Mutating a minibinder against an aldose 1-epimerase family protein

The starting design is a 77-residue minibinder modelled against an aldose 1-epimerase family protein from Actinomadura madurae. Every structure and effect on binding here comes from computation rather than experiment.

Target sequence: MDRGRYTYGGTEHQLDLSEPARDNAIHGLARWAPWTAAEHAPDRVRLTHRLLGTAGYPFRLDLEAEYALDAAEGLRVRMTARNTGTRTAPYGHGAHPYLTVGEPIDACAVTLGADRYQPVDERMIPSGPSLDVTGTQYDLRKGPVLSDRRIDSAFTGLNRDGAGRVWVTLAGAERTVRLWADEAHPWMMIFTADTTPDPRRGLGVEPMTCPPNAFASGEGVVDLEPGARFDGTWGIQAS

Starting design: SDFFFDDDDVDFFTDDDAIVIPVSTAVFFRDDDPLFSLKSFLVIRKDGSMSLIILDEDGKPKFILSLNSKGELSLYN

Predicted starting complex, target first:
Amino acid sequence: MDRGRYTYGGTEHQLDLSEPARDNAIHGLARWAPWTAAEHAPDRVRLTHRLLGTAGYPFRLDLEAEYALDAAEGLRVRMTARNTGTRTAPYGHGAHPYLTVGEPIDACAVTLGADRYQPVDERMIPSGPSLDVTGTQYDLRKGPVLSDRRIDSAFTGLNRDGAGRVWVTLAGAERTVRLWADEAHPWMMIFTADTTPDPRRGLGVEPMTCPPNAFASGEGVVDLEPGARFDGTWGIQAS
Amino acid sequence: SDFFFDDDDVDFFTDDDAIVIPVSTAVFFRDDDPLFSLKSFLVIRKDGSMSLIILDEDGKPKFILSLNSKGELSLYN
Repeated sequence: MDRGRYTYGGTEHQLDLSEPARDNAIHGLARWAPWTAAEHAPDRVRLTHRLLGTAGYPFRLDLEAEYALDAAEGLRVRMTARNTGTRTAPYGHGAHPYLTVGEPIDACAVTLGADRYQPVDERMIPSGPSLDVTGTQYDLRKGPVLSDRRIDSAFTGLNRDGAGRVWVTLAGAERTVRLWADEAHPWMMIFTADTTPDPRRGLGVEPMTCPPNAFASGEGVVDLEPGARFDGTWGIQAS
Repeated sequence: SDFFFDDDDVDFFTDDDAIVIPVSTAVFFRDDDPLFSLKSFLVIRKDGSMSLIILDEDGKPKFILSLNSKGELSLYN
């Protein structure tokens, strides 16, 4: 975190450093904020959190995460935000499942229909426009065996099926796990898990509404008008 | 990378009968600083059964959605 500044709606906002007493509630504690079961049934649970705003993020949102299991479709997760405040709010969400097939990913085939990737510098800041994956290690469109590739990158230019879903497939010797995301997620991050405690045992697959650095750049952030709702859905299937 | 998520929290667990997929979901208000996060993991077993375990703020199971090998769904709270 560098100085906590971002600009939205023509206003520069300052997180934490100008309000030390509220810093804990904005950063680390917000990741573990209390959530309430608003609905549950044998196949689903819907969790909600009411965000009342802070000096660093002076916007009010009703947030939902609905988890559902289905025998045919596997896991489905719907993430919803509704702006309950009076100002247009910047919004973005993502998820970070680590797919695994029970073996090191080096021998697994990885498929992602993405035409472009986002180069970044050592600080993970975009270092230029997105680039064509053709001829690079980032070309995952034909399901190459991952081998020793080291990837920690955001992808876009996503190729979708007839229902608007992009798919990431991790195929091992005996098992295949796939993640899909709807059109609310124009970005997919792939991380070969080189730095996790048990390296390269899973594949980080991150459906995202925003590219890297979106709040600082102002690109890819959702403008959520008062009363408006944003929905995004993704899921995981195994075979 | 932990650009949007803290990947230091990832613990890959597998055995002969199951794979475990950690899942984190967050709302982002600025780059790499989520305001809301839920932790869960999906267990997929060789017999086709699966469970989603949703954790509370202390890292303990709060909800378990289960699909058994016969396709029957249950929720445990």

The binder's first strand pairs with the target backbone, hydrogen bonding to target G92, G94, H96 and Y98. Phenylalanines in the preceding loop cover target M124, M208 and P212, while binder D31 bonds to the backbone of target N213 through A216. The later strands lay mostly hydrophobic side chains against target W35, L47, Y67 and L69. Each step mutates the parent sequence, meaning the best binder so far.

1. With D6->N + T14->I + K62->E, the binder is predicted to grip the target about the same. Isoleucine keeps the threonine's contact with target G102 and reaches target R201, while the other two positions contribute little before or after. The parent sequence stays.

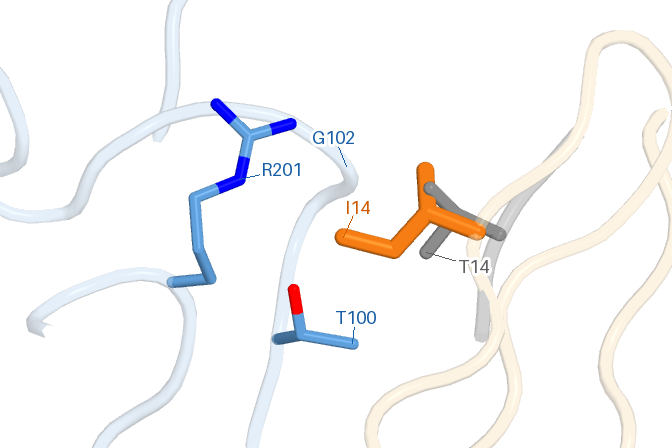
T14->I beside target G102 and R201, with the old side chain gray, the new one orange and target residues blue. Each close-up shows one of several predicted models, with close polar atoms joined by dashes; some don't hold up in repeat predictions, and the text doesn't count them.

2. Following F3->Y + F29->E + D31->E, the target is expected to be bound about as well as by the parent sequence, which stays. Tyrosine adds a hydrogen bond to the backbone of target N213. However, binder E29 leaves target L51 and F215, and the longer acid at 31 loses the bonds to target A214 and A216.

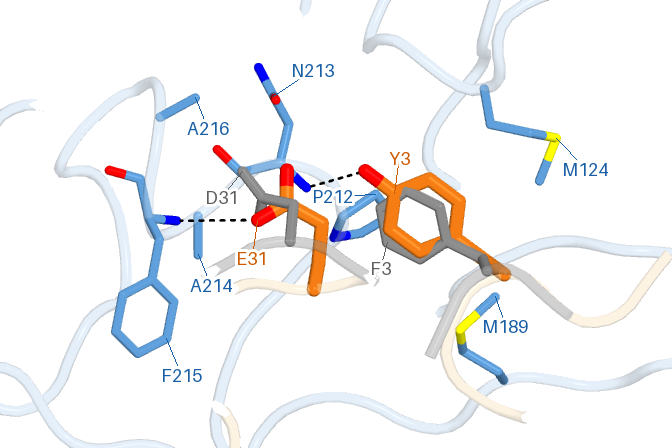
D31->E and F3->Y near target M124 and P212 through A216.

3. Carrying R30->Q + L73->K, the binder roughly matches the parent sequence in predicted binding, and neither mutation is kept. Glutamine gives up target M1 and L15. Lysine trades hydrophobic contact with target L69 for a salt bridge to target D70.

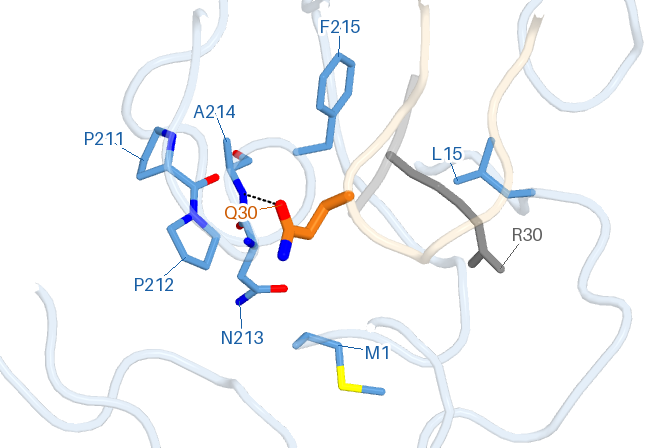
R30->Q near target M1, L15 and F215.

4. With I19->R + L38->Q, the modelled grip is worse, and both are dropped. Each side chain keeps its neighbours, but arginine brings a positive charge close to target R175, and glutamine puts a polar amide among target W35, L47 and Y67. Either mismatch could explain the loss.

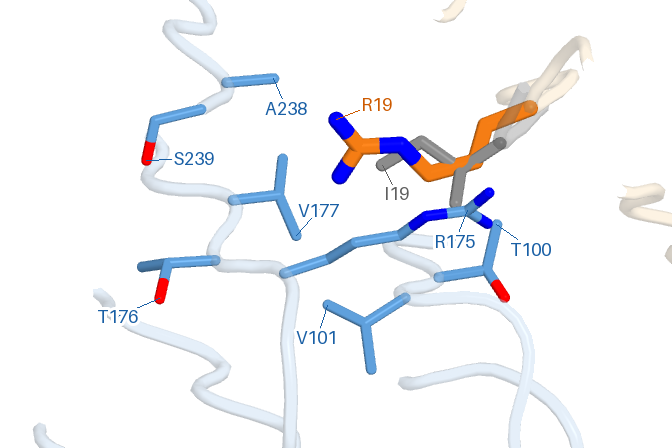
I19->R beside target T100, V101 and R175.

5. Following T14->S + L75->F, the target is predicted to be bound better than by the parent sequence. Serine only grazes target G102, where threonine rested. In the fifth strand, phenylalanine keeps target H40 and P42 and exchanges target A41 for V45. The ring may fill this patch better, though its effect is not isolated. Both mutations carry forward.

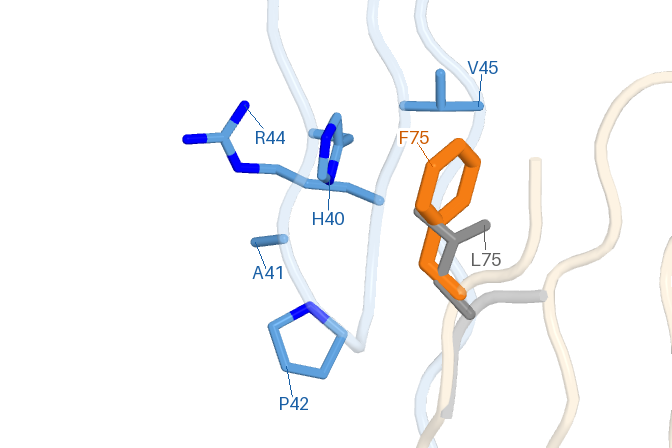
L75->F against target H40, P42 and V45.

6. The binder carrying F3->N + D56->S is computed to bind much like the parent sequence, which stays. Asparagine largely gives up the ring's contacts with target M124, P212 and N213, suggesting that this ring is dispensable. Position 56 merely brushes target W32 either way.

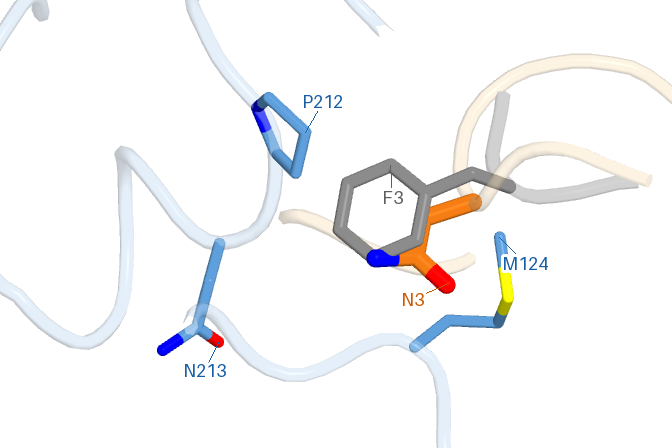
F3->N near target M124, P212 and N213.

7. With S1->K + I54->F, the binder is expected to grip worse, so the pair is discarded. Lysine loses the terminal serine's hydrogen bonds to target H96, D152 and E206. Phenylalanine adds target V45 to its neighbours L47 and Y67. Lost bonds or crowding by the ring could be responsible.

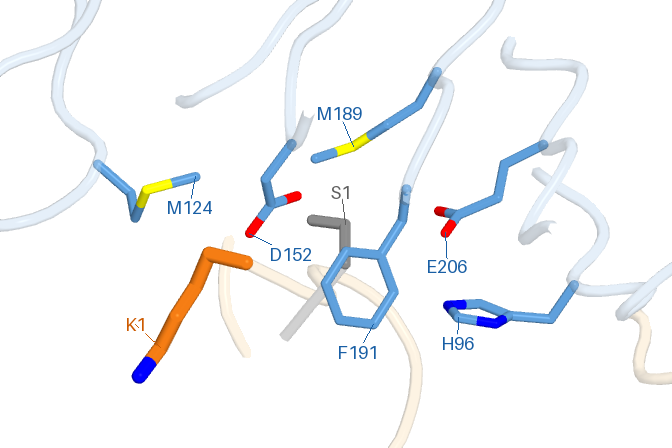
S1->K near target H96, D152 and E206.

8. Following F63->H + L65->M, predicted binding falls below that of the parent sequence, which stays. In the fourth strand, histidine scarcely reaches target A37 and L47, which phenylalanine covered, and methionine loses target D43 and A68. Binder S74 also loses its backbone pairing with target P42, so this region may fit more loosely.

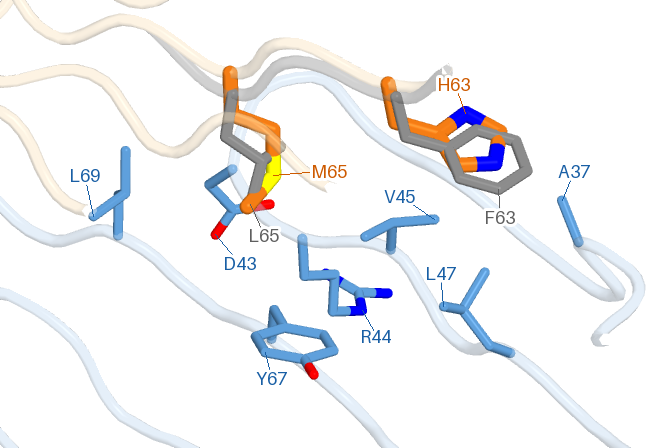
F63->H and L65->M among target A37, V45, L47 and Y67.

9. Carrying F4->H + A26->S, the binder about equals the parent sequence in modelled binding and does not replace it. Histidine leaves target M189, M208, P211 and P212 for target F191 and a hydrogen bond to target D152. Position 26 pairs with target G94 through its backbone, as before.

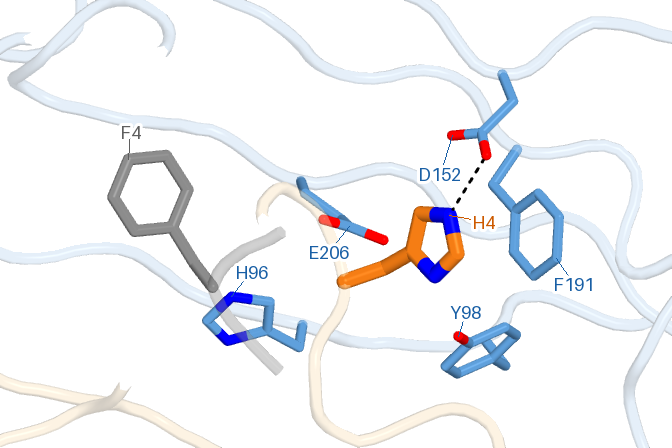
F4->H near target D152 and F191, with the old binder laid onto the new pose.

10. With F28->K + D31->V + L65->R, the predicted grip weakens, and all three are dropped. Lysine keeps the backbone bond to target G92 but loses the ring's packing, including target M208 and F215. Valine cannot make the aspartate's hydrogen bonds. Arginine bonds to the backbone of target A41 and R44 but leaves target Y67 and L69. Any of these losses may matter.

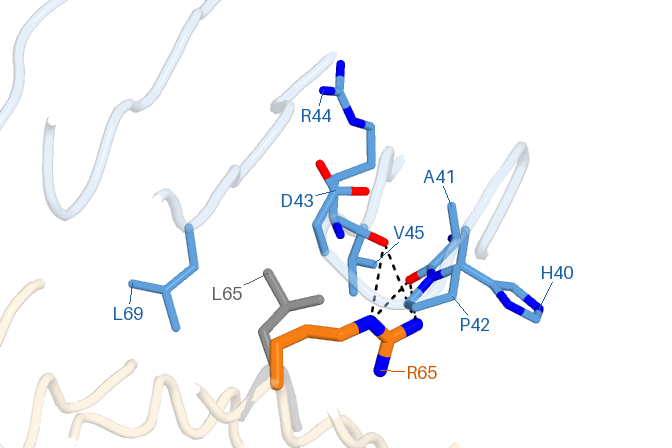
L65->R near target A41, R44 and L69.

11. Following D15->E + D33->V, the target is expected to be held about as well as by the parent sequence, which stays. Valine replaces a salt bridge to target R31 with hydrophobic contact at target L15 and L29, possibly an even trade. Position 15 hardly engages the target with either acid.

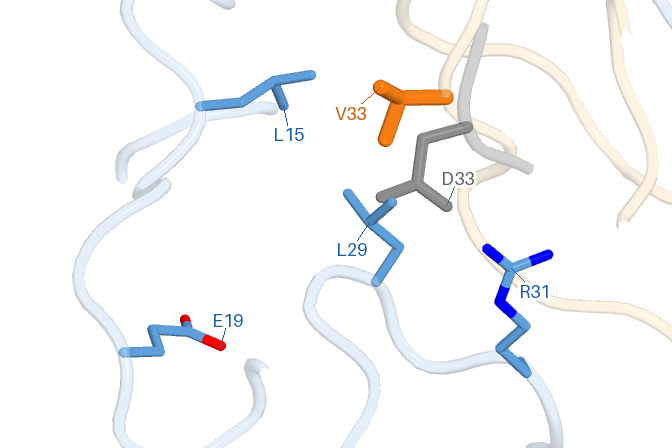
D33->V near target L15, L29 and R31.

12. The binder carrying V23->I + L38->I + F63->Y is predicted to outperform the parent sequence. Both isoleucines keep the existing contacts: target P97 and W234 for position 23, and target W35, L47 and Y67 for position 38. Tyrosine retains the ring's packing and adds a hydrogen bond to the backbone of target A37. That bond or a closer hydrophobic fit may help, and all three carry forward together.

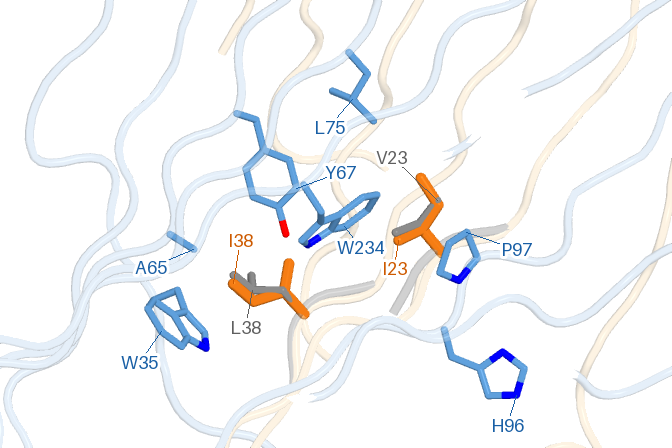
L38->I and V23->I among target W35, Y67, P97 and W234.

13. With K62->R + Y63->H, the computed grip is about the same, and neither is kept. Arginine only skims target W32 and W35. Histidine loses the bond to target A37 and most of the ring's packing, so these contacts do not explain the tie.

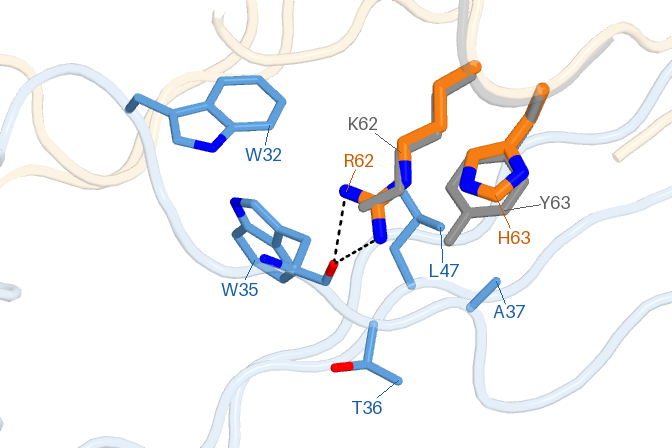
Y63->H and K62->R near target W35, A37 and L47.

14. Following K46->S + L52->H + L73->M, predicted binding is level with the parent sequence, which stays. Serine removes a positive charge near target R175, along with the contact itself. Histidine still lies against target Y67 and L75, and methionine against target P42, D43 and L69.

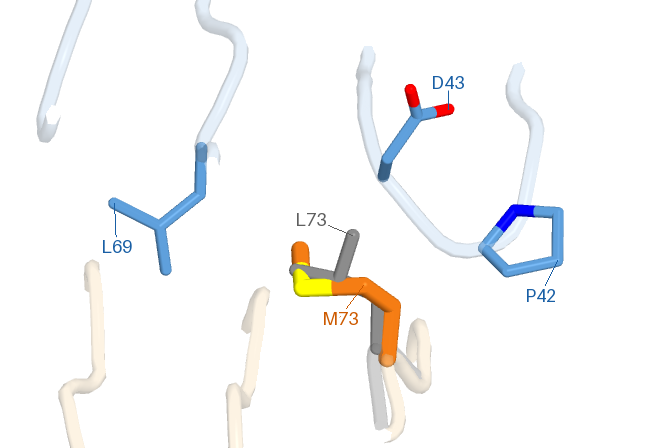
L73->M against target P42, D43 and L69.

15. Carrying F29->E + D33->N + L67->R, the binder is expected to match the parent sequence and is set aside. Glutamate keeps target Y57 but loses target L15 and L29. Arginine bonds to the backbone of target D70 and A71, perhaps compensating. Position 33 has no lasting contact in either model.

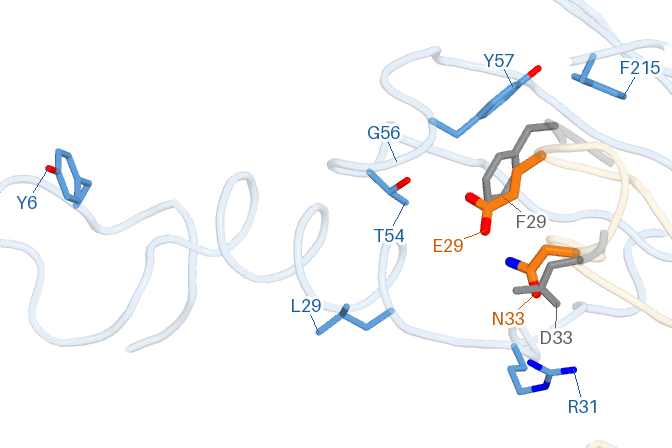
F29->E and D33->N near target L29, R31 and Y57.

16. With A26->R + R30->A + K62->Q, the modelled grip hardly changes, and the parent sequence stays. The new arginine adds a hydrogen bond to target H96, while alanine loosens contact with target L15 and binder F3 and F4 lose some packing. Position 62 remains marginal.

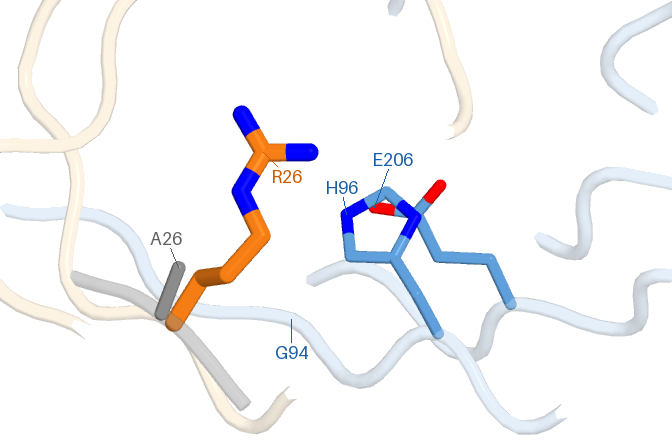
A26->R beside target G94, H96 and E206.

17. Following F5->Y + D17->E, the target is predicted to be bound about as well as before, and neither is kept. Tyrosine leaves target G94, A95 and H96, but binder F4 takes over those contacts, which may cushion the change. Position 17 loses its backbone bond to target R175.

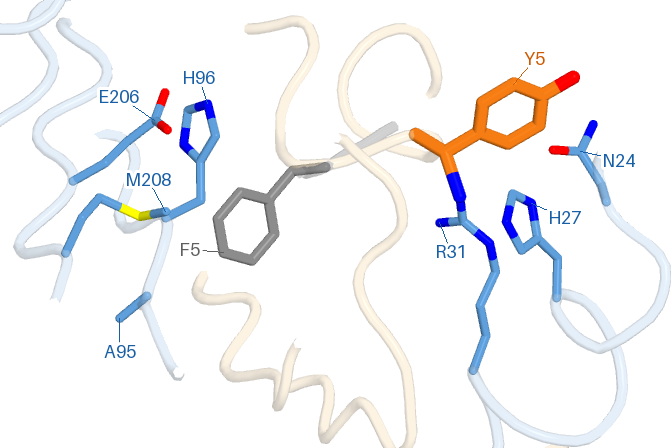
F5->Y near target R31, A95 and H96.

18. The binder carrying S1->T + F75->M is computed to bind on a par with the parent sequence, which stays. Threonine preserves a hydroxyl and the bond to target D152. Methionine keeps target H40 and P42 but loses target V45, which binder Y63 now touches.

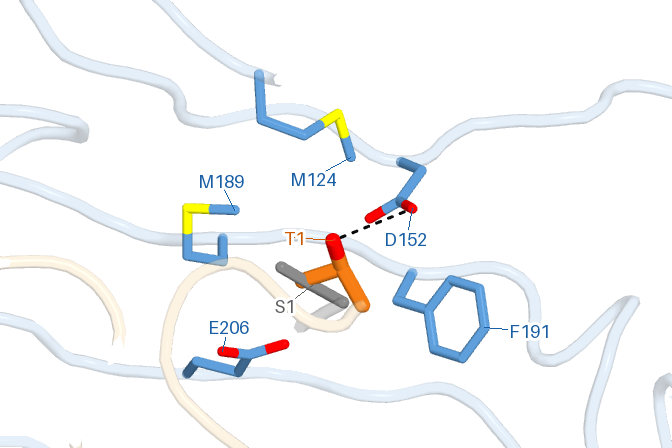
S1->T near target D152 and M189.

The best design comes from step 12 and is predicted to bind better than the start. It carries T14->S + V23->I + L38->I + F63->Y + L75->F.

Final design: SDFFFDDDDVDFFSDDDAIVIPISTAVFFRDDDPLFSIKSFLVIRKDGSMSLIILDEDGKPKYILSLNSKGELSFYN

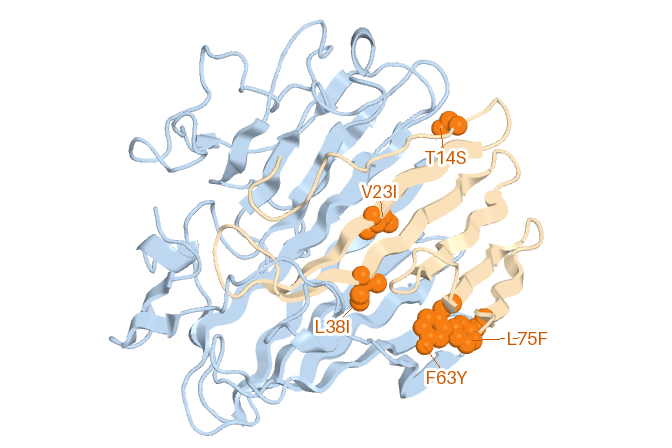
The whole final complex, target pale blue and binder pale orange, with side chains that differ from the start as orange spheres.

The predictions favor a binder that pairs its backbone with target G92 through Y98, using positions 22, 24, 26 and 28, and supports that strand with hydrophobic packing. The favored combination has isoleucine at 19, 23 and 38, phenylalanine at 28 and 75, tyrosine at 63 and leucine at 65. Its polar contacts include a small hydroxyl residue at 1 and an acid at 31. Histidine at 63 and methionine at 75 can be tolerated, and loop positions 3, 4, 29, 30 and 33 accept quite different chemistry.

The predictions disfavor combinations that put positive charge at 1, 19 or 28, glutamine at 38, valine at 31 or phenylalanine at 54, or that replace binder L65. Because every step changes several residues, these preferences for single positions remain inferences.